# Mutating a nanobody against a bacterial GIY-YIG protein

A phenylalanine on a helix of the target, a bacterial GIY-YIG domain-containing protein, offered its aromatic ring to two loops of the starting nanobody. The rest of the site included a neighbouring strand. Nothing was measured: all structures and effects on binding described here are computed predictions.

Target sequence: MWYVYVLISEMDGRRYIGCSGDLQRRMREHEDGMVASTRARRPLKLIHTEQFGSRIDAMKREKFFKTGKGREFLKLSGF

Starting nanobody: QVQLVESGGGLVQAGGSLRLSCAASGFTVSKNLMYWYRQAPGKEREWVAAIARRENSTEYADSVKGRFTISRDNAKNTVYLQMNSLKPEDTAVYYCYVFLGRPYWGQGTQVTVSA

A model of the two together, with the target as the first chain:
Amino acid sequence: MWYVYVLISEMDGRRYIGCSGDLQRRMREHEDGMVASTRARRPLKLIHTEQFGSRIDAMKREKFFKTGKGREFLKLSGF
Amino acid sequence: QVQLVESGGGLVQAGGSLRLSCAASGFTVSKNLMYWYRQAPGKEREWVAAIARRENSTEYADSVKGRFTISRDNAKNTVYLQMNSLKPEDTAVYYCYVFLGRPYWGQGTQVTVSA
């Protein structure tokens, strides 16, 4: 099972989008400062997930959420 | 207590139509990003359709674009999936989904499309 996830930074109020095959481990990695792109942005809160049966589909969805259309969809959902 | 209850599934011939309902309680549908997912036999659960909180902005999986329509009735606190031009490949259990600090799923409703 793969996940696309959305975090919100309590430091800057901005979202972060990622994907992982092990959501709990990845959340711990973010929390522990092991992810360089979010280390300085902690604390982070998990605010949304989507589930996927494959890594390829999760990566495709993550890429979509980083486009203008995908960002707008997330914004219209309160993210 | 958050609850999602799907209904409207059944047996339908290929080319037919069905409308699924997801009655929600314990939260407000119009204030949340809502999804339909499905799980075919022997497959992982996959998202099918999503409706944003505002402006009824929608997204669909490629496999259902042009055939399925997600909508909601805020007065009934209910999400719908209108499924047209059904194919045998659409045979699955269909689930309503919302994330409210954690994932919440309904029990699912079976859709079976015969050739």
């Amino acid at each position: 099972m793969w996940y696309v996830y959305v975090l919100i930074s309590e430091m800057d109020g901005r979202r972060y989008i990622g994907c992982s095959g092990d959501l709990q481990r990845r959340m711990r990695e973010h929390e522990d400062g092991m992810v360089a792109s979010t280390r300085a942005r902690r604390p982070l809160k998990l605010i949304h997930t989507e589930q996927f049966g494959s890594r390829i589909d999760a990566m495709k969805r993550e890429k979509f959420f980083k486009t203008g259309k995908g960002r707008e969809f997330l914004k219209l959902s309160g993210f | 207590q958050v609850q999602l209850v799907e209904s409207g599934g059944g047996l339908v011939q290929a080319g037919g139509s069905l409308r699924l309902s997801c009655a929600a309680s314990g939260f407000t549908v119009s204030k949340n990003l809502m999804y339909w997912y499905r799980q075919a036999p022997g497959k992982e659960r996959e998202w099918v359709a999503a409706i944003a909180r505002r402006e009824n902005s929608t997204e669909y999986a490629d496999s259902v674009k042009g055939r399925f329509t997600i909508s909601r009735d805020n007065a009934k606190n209910t999400v719908y999936l209108q499924m047209n031009s059904l194919k045998p490949e659409d045979t699955a259990v269909y689930y309503c989904y919302v994330f409210l600090g954690r994932p919440y799923w309904g029990q699912g409703t079976q859709v079976t499309v015969s050739a």

Numbering is sequential along each chain and follows no antibody scheme. That phenylalanine, target F73, met binder L33 in CDR1 and A50, A52 and E59 in CDR2. The target strand from L46 to F52 met binder Y35 in CDR1, Y97 and F99 in CDR3, and several framework residues. Each variant was made from the best design so far, called the parent, and compared with it.

## 1. L33N + E59D

L33N + E59D left the nanobody a far weaker predicted binder. In the parent, L33 lay among target H48, F73, S77 and F79, while E59 rested on target F64 and F73. The variant could not be placed reliably. A polar amide probably suited the aromatic surroundings of position 33 poorly, though shortening residue 59 may also have mattered.

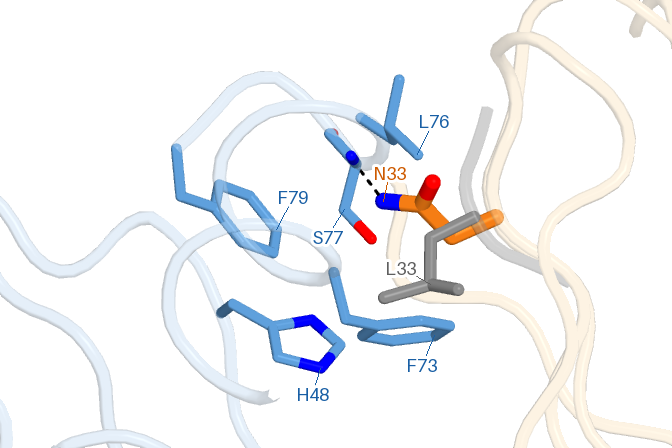
L33N, with the old side chain gray, the new one orange, and target H48, F73, L76, S77 and F79 blue. Dashes in these pictures mark polar contacts in a single prediction; some don't hold up in repeat predictions, and the text doesn't count them.

## 2. L33D + Y35N

The model output for L33D + Y35N was severely impaired binding. Binder Y35 had hydrogen-bonded to target H48 and E50, and no dependable arrangement emerged for the variant. Burying an aspartate among aromatic rings was a likely cost, and asparagine lacked the reach of tyrosine.

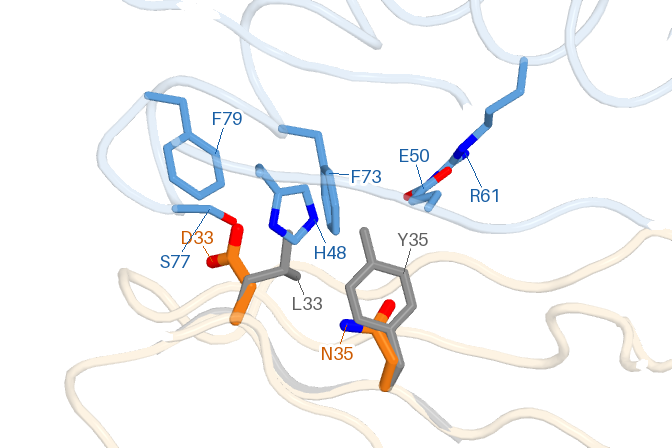
L33D + Y35N laid onto the parent's pose, near target H48, E50, F73 and F79.

## 3. L33I + S57L

The predicted affinity of L33I + S57L came out far behind the parent's. S57, in CDR2, had only grazed target F73 and L76, and the variant's contacts were uncertain. Isoleucine kept position 33 hydrophobic, so its branching near the backbone or the added bulk at 57 may have spoiled the fit.

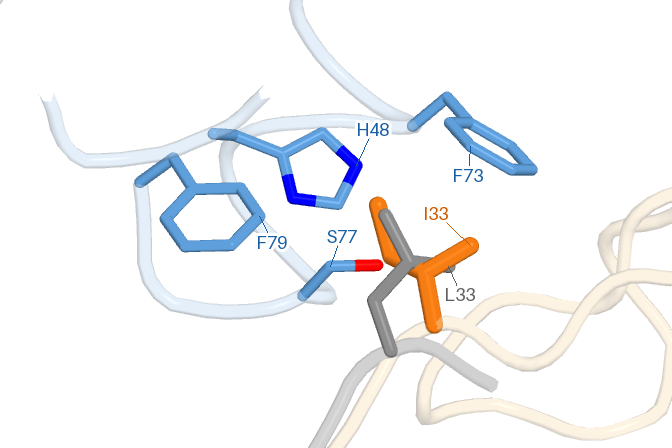
L33I beside target H48, F73, S77 and F79.

## 4. R53M + S57I

R53M + S57I was expected to weaken the complex greatly. In CDR2, M53 still touched target S77 but lacked the backbone hydrogen bond that R53 had made to target L76. I57 settled against target F73 and L76, while binder A50 lost F73 and A52 traded both for S77. The larger residue 57 may have displaced its own loop, gaining contacts at its neighbours' expense.

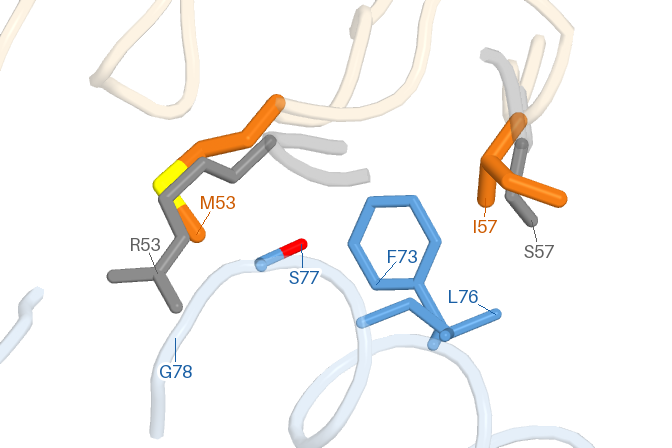
R53M + S57I with target F73, L76, S77 and G78.

## 5. E55Q + E59M

What E55Q + E59M did to modelled binding was essentially nothing, and the parent was kept. In CDR2, Q55 still lay against target L76, and M59 against target F64 and F73. These contacts apparently did not require the glutamates' negative charges.

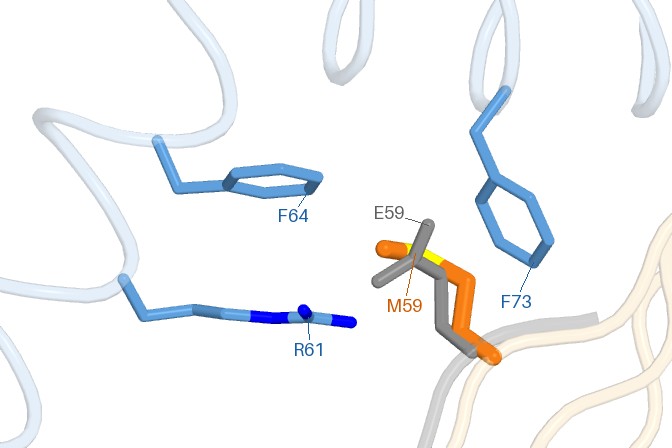
E59M near target R61, F64 and F73.

## 6. L33T + R53K

L33T + R53K made for a much weaker binder in the prediction. T33 kept target F73 and gained a hydrogen bond to S77, but lost the leucine's contacts with H48 and F79. The backbone bond from binder residue 53 to target L76 disappeared, and binder E55 came close to the like-charged target E72. A new hydrogen bond seemed poor compensation for these changes.

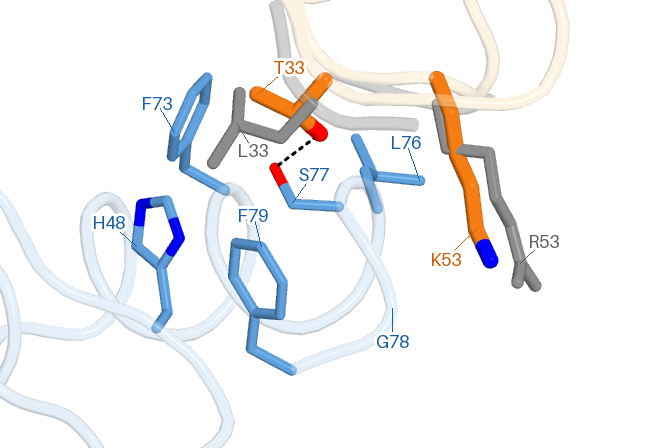
L33T + R53K with target H48, F73, L76, S77 and F79.

## 7. L33T + E59Y

For L33T + E59Y, the model returned sharply impaired binding. Both original residues had touched target F73, and the variant found no convincing orientation. Threonine was plausibly too small and polar to replace leucine, although the tyrosine's effect could not be separated.

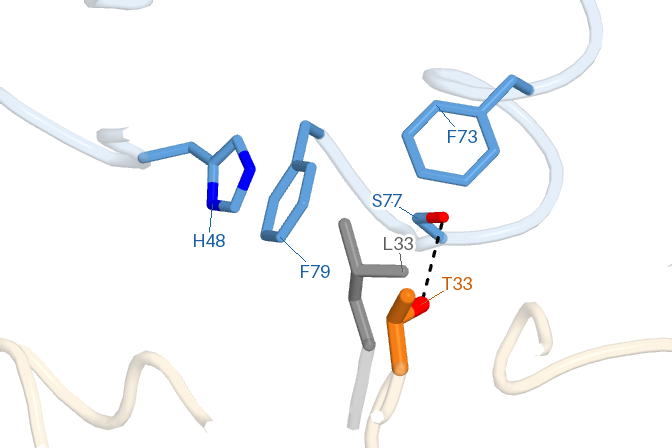
L33T among target H48, F73, S77 and F79.

## 8. A52V + F99H

Set against the parent, A52V + F99H fell far behind in computed affinity. Binder F99 had covered the target strand from L46 to T49, and A52 had fitted against target F73 and L76. The new contacts were unresolved, but histidine may have been too polar for the strand, or valine too bulky beside the helix.

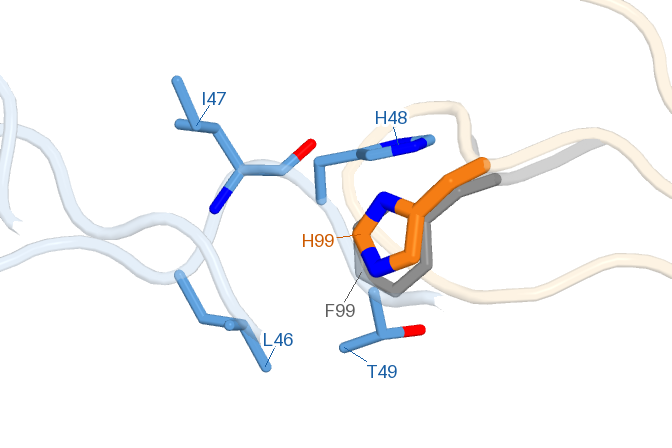
F99H over target L46, I47, H48 and T49.

## 9. A50V + F99W

A50V + F99W was predicted to destabilize the complex severely, so the starting design remained the parent. Both mutations enlarged residues already in contact, A50 with target F73 and F99 with the strand. Crowding was a reasonable suspicion, but there was no trustworthy structure to confirm it.

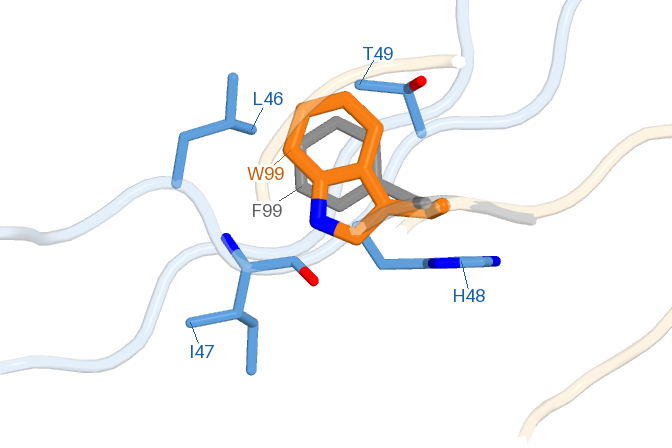
F99W beside target L46, I47, H48 and T49.

## 10. Y35L + R53K

What Y35L + R53K did to predicted binding was improve it, and this variant became the parent. L35 gave up the tyrosine's hydrogen bonds to target H48 and E50 but stayed against E50. Framework W47 now touched and hydrogen-bonded to that glutamate, and binder S57 reached target F73. K53 preserved the arginine's contacts with target L76 and S77. The smaller residue 35 may have let W47 approach, though neither mutation was tested alone.

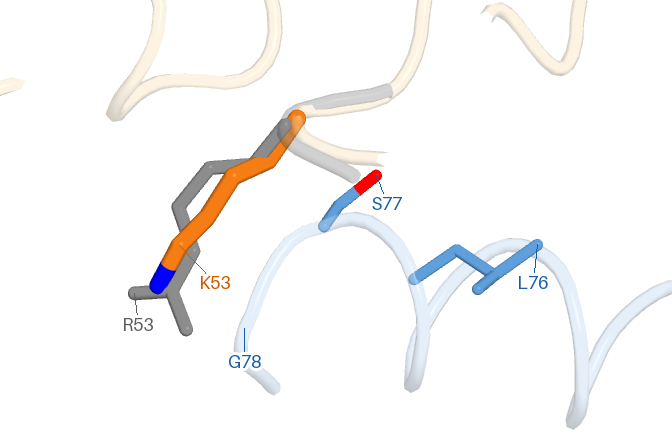
R53K near target L76, S77 and G78.

## 11. L35Y + Y97K

L35Y + Y97K left a far weaker predicted binder than the new parent. Binder Y97 had hydrogen-bonded to both the backbone and side chain of target T49, and the variant had no reliable binding mode. A flexible lysine probably could not reproduce those bonds, and restoring Y35 may have undone the preceding gain.

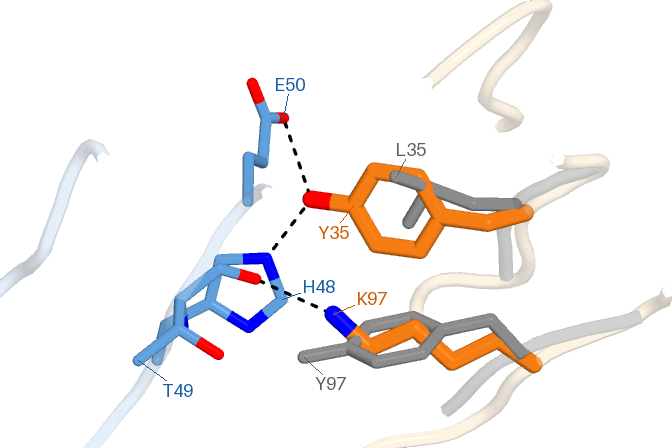
L35Y + Y97K with target H48, T49 and E50.

## 12. A52S + K53F

The model output for A52S + K53F was impaired binding. Both positions kept their contacts, with S52 adding target S77 and F53 adding target G78. Elsewhere, however, binder L33 lost target F79, and binder R54 lost a hydrogen bond to the backbone of target K75. The local additions seemed to disturb the wider fit.

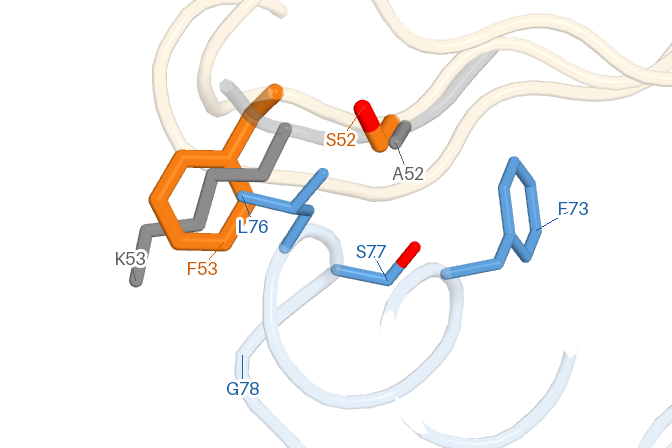
A52S + K53F beside target F73, L76, S77 and G78.

## 13. L35Y + S57D

The computed affinity of L35Y + S57D came out far below the parent's. L35 had rested on target E50 and S57 on target F73, but their replacements could not be located with confidence. A carboxylate beside that phenyl ring was probably unfavourable, and the return of tyrosine may have contributed.

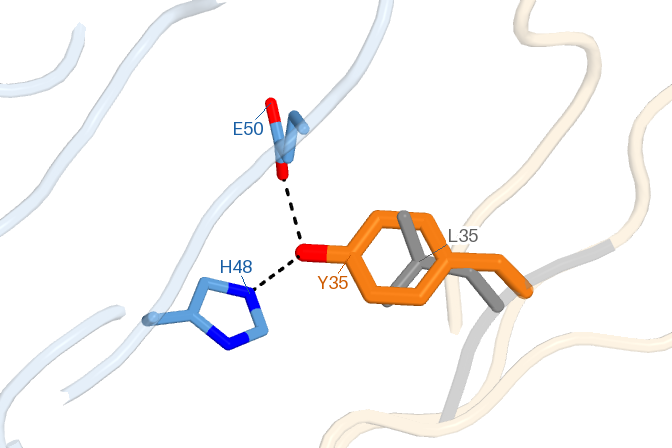
L35Y next to target H48 and E50.

## 14. F99L + P103R

F99L + P103R was expected to weaken the complex substantially. In CDR3, F99 had spanned target L46 to T49, whereas P103 merely brushed T49. The variant's placement was doubtful. Losing the flat ring could have cost packing, while losing proline could have loosened the loop.

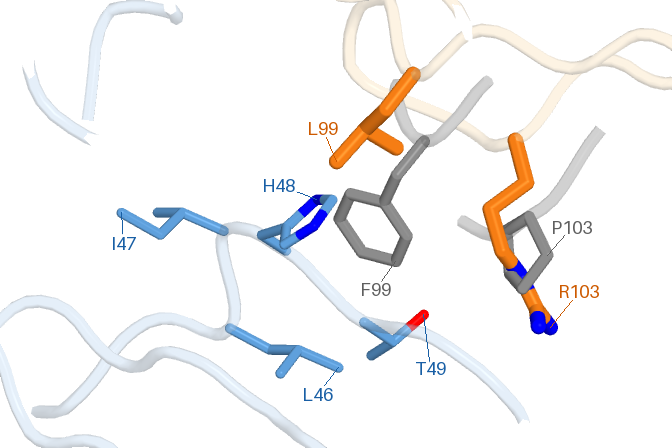
F99L + P103R along target L46, I47, H48 and T49.

## 15. E59Q + F99I

What E59Q + F99I did to modelled binding was reduce it greatly. Q59 retained target F64 and F73, but I99 reached only target H48, giving up L46, I47 and T49. Binder W47 also lost its hold on target E50. These changes suggested that a short, branched residue could not cover the strand as phenylalanine had.

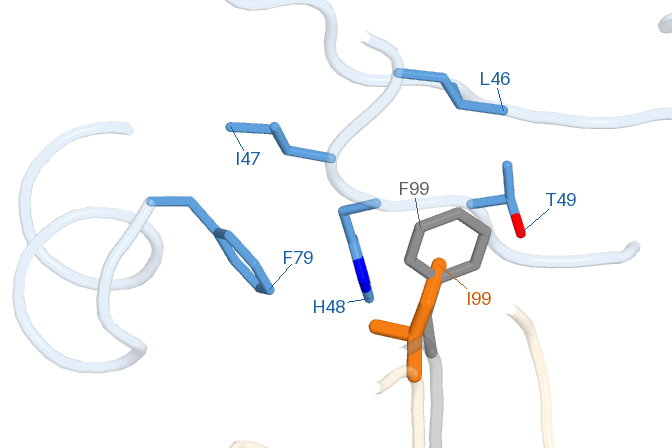
F99I with target L46, I47, H48, T49 and F79.

## 16. K53A + E55G

K53A + E55G left the nanobody a stronger predicted binder, and both mutations were carried forward. A53 stayed against target S77 and made a backbone hydrogen bond to it, replacing the bond to L76. G55 had no lasting contact where glutamate had touched target L76, and binder L33 lost target S77. The contacts did not readily explain the gain, although smaller residues may have let CDR2 bend more comfortably.

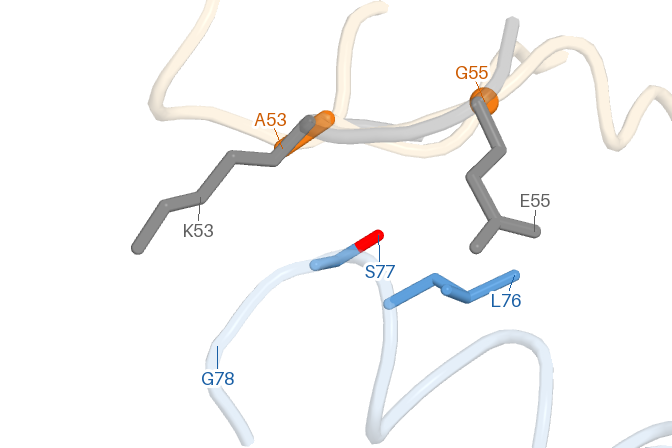
K53A + E55G near target L76, S77 and G78.

## 17. R54D + S57T

For R54D + S57T, the model indicated poorer binding than for the updated parent. In CDR2, D54 still touched target L76 but lacked the arginine's backbone bond to it. T57 kept target F73 and added L76, which binder A52 lost. As with isoleucine earlier, a branched residue at 57 may have nudged the loop aside.

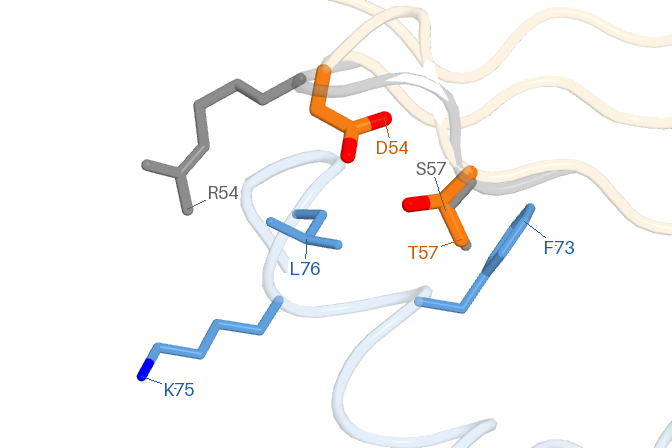
R54D + S57T with target F73, K75 and L76.

## 18. L33G + I51V

In predicted affinity, L33G + I51V trailed the parent by a wide margin. Glycine gave up the leucine's contacts with target H48, F73 and F79 and only skimmed S77. Residue 51, in CDR2, remained peripheral, while binder S57 and E59 both lost target F73. Removing the leucine probably left a gap that unsettled nearby packing.

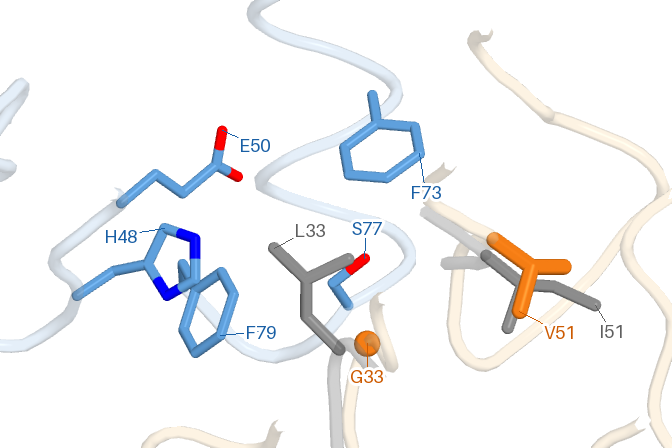
L33G + I51V with target H48, E50, F73, S77 and F79.

## 19. L33N + F99S

L33N + F99S was expected to give a far weaker complex, and the parent was retained. L33 had met target H48, F73 and F79, and F99 had covered the strand. No credible arrangement emerged with small polar replacements, plausibly because two hydrophobic contact patches were lost together.

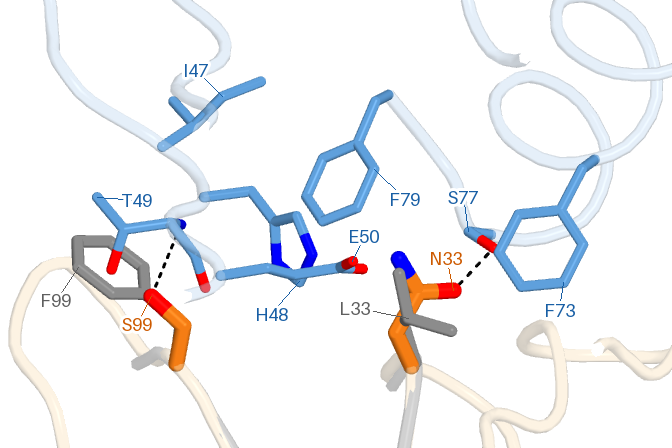
L33N + F99S near target I47, H48, T49, F73 and F79.

## The resulting design

The best design was variant 16, which carried Y35L + R53A + E55G relative to the starting nanobody and was predicted to bind far better than it.

Final sequence: QVQLVESGGGLVQAGGSLRLSCAASGFTVSKNLMLWYRQAPGKEREWVAAIAARGNSTEYADSVKGRFTISRDNAKNTVYLQMNSLKPEDTAVYYCYVFLGRPYWGQGTQVTVSA

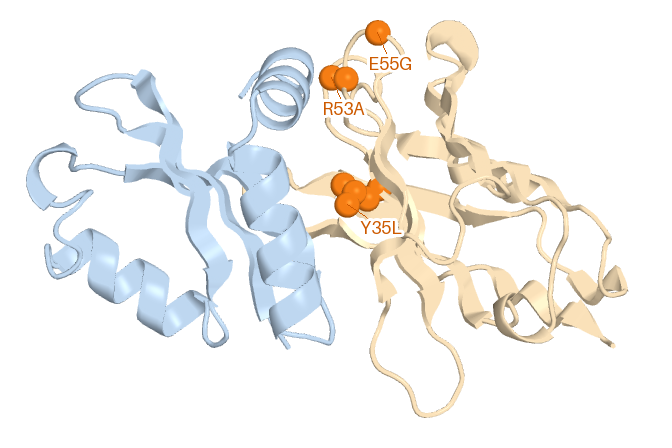
The final complex, with the target pale blue, the binder pale orange and the side chains that differ from the start as orange spheres.

## What this target wants from a binder

The predictions favored leucine at binder position 33, against target H48, F73 and F79, and phenylalanine at 99, across target L46 to T49. Every variant that replaced either fared far worse, even with similar side chains, although each also carried a second mutation.

Along the strand, the favored design placed L35 and W47 against target E50, with hydrogen bonds from W47 to E50, Y97 to target T49, and Y37 to the backbone of target Q51. Beside the target helix, the predictions favored a compact CDR2: alanines at 50, 52 and 53, glycine at 55 and serine at 57, with the backbone of R54 bonded to target L76. Position 59 appeared to accept methionine as well as glutamate against target F64 and F73.

The predictions argued against polar or undersized residues at 33 and 99, extra bulk at 50 and 52, and larger or charged residues at 57. New contacts that displaced the existing packing around target F73, L76 and F79 generally came with weaker predicted binding.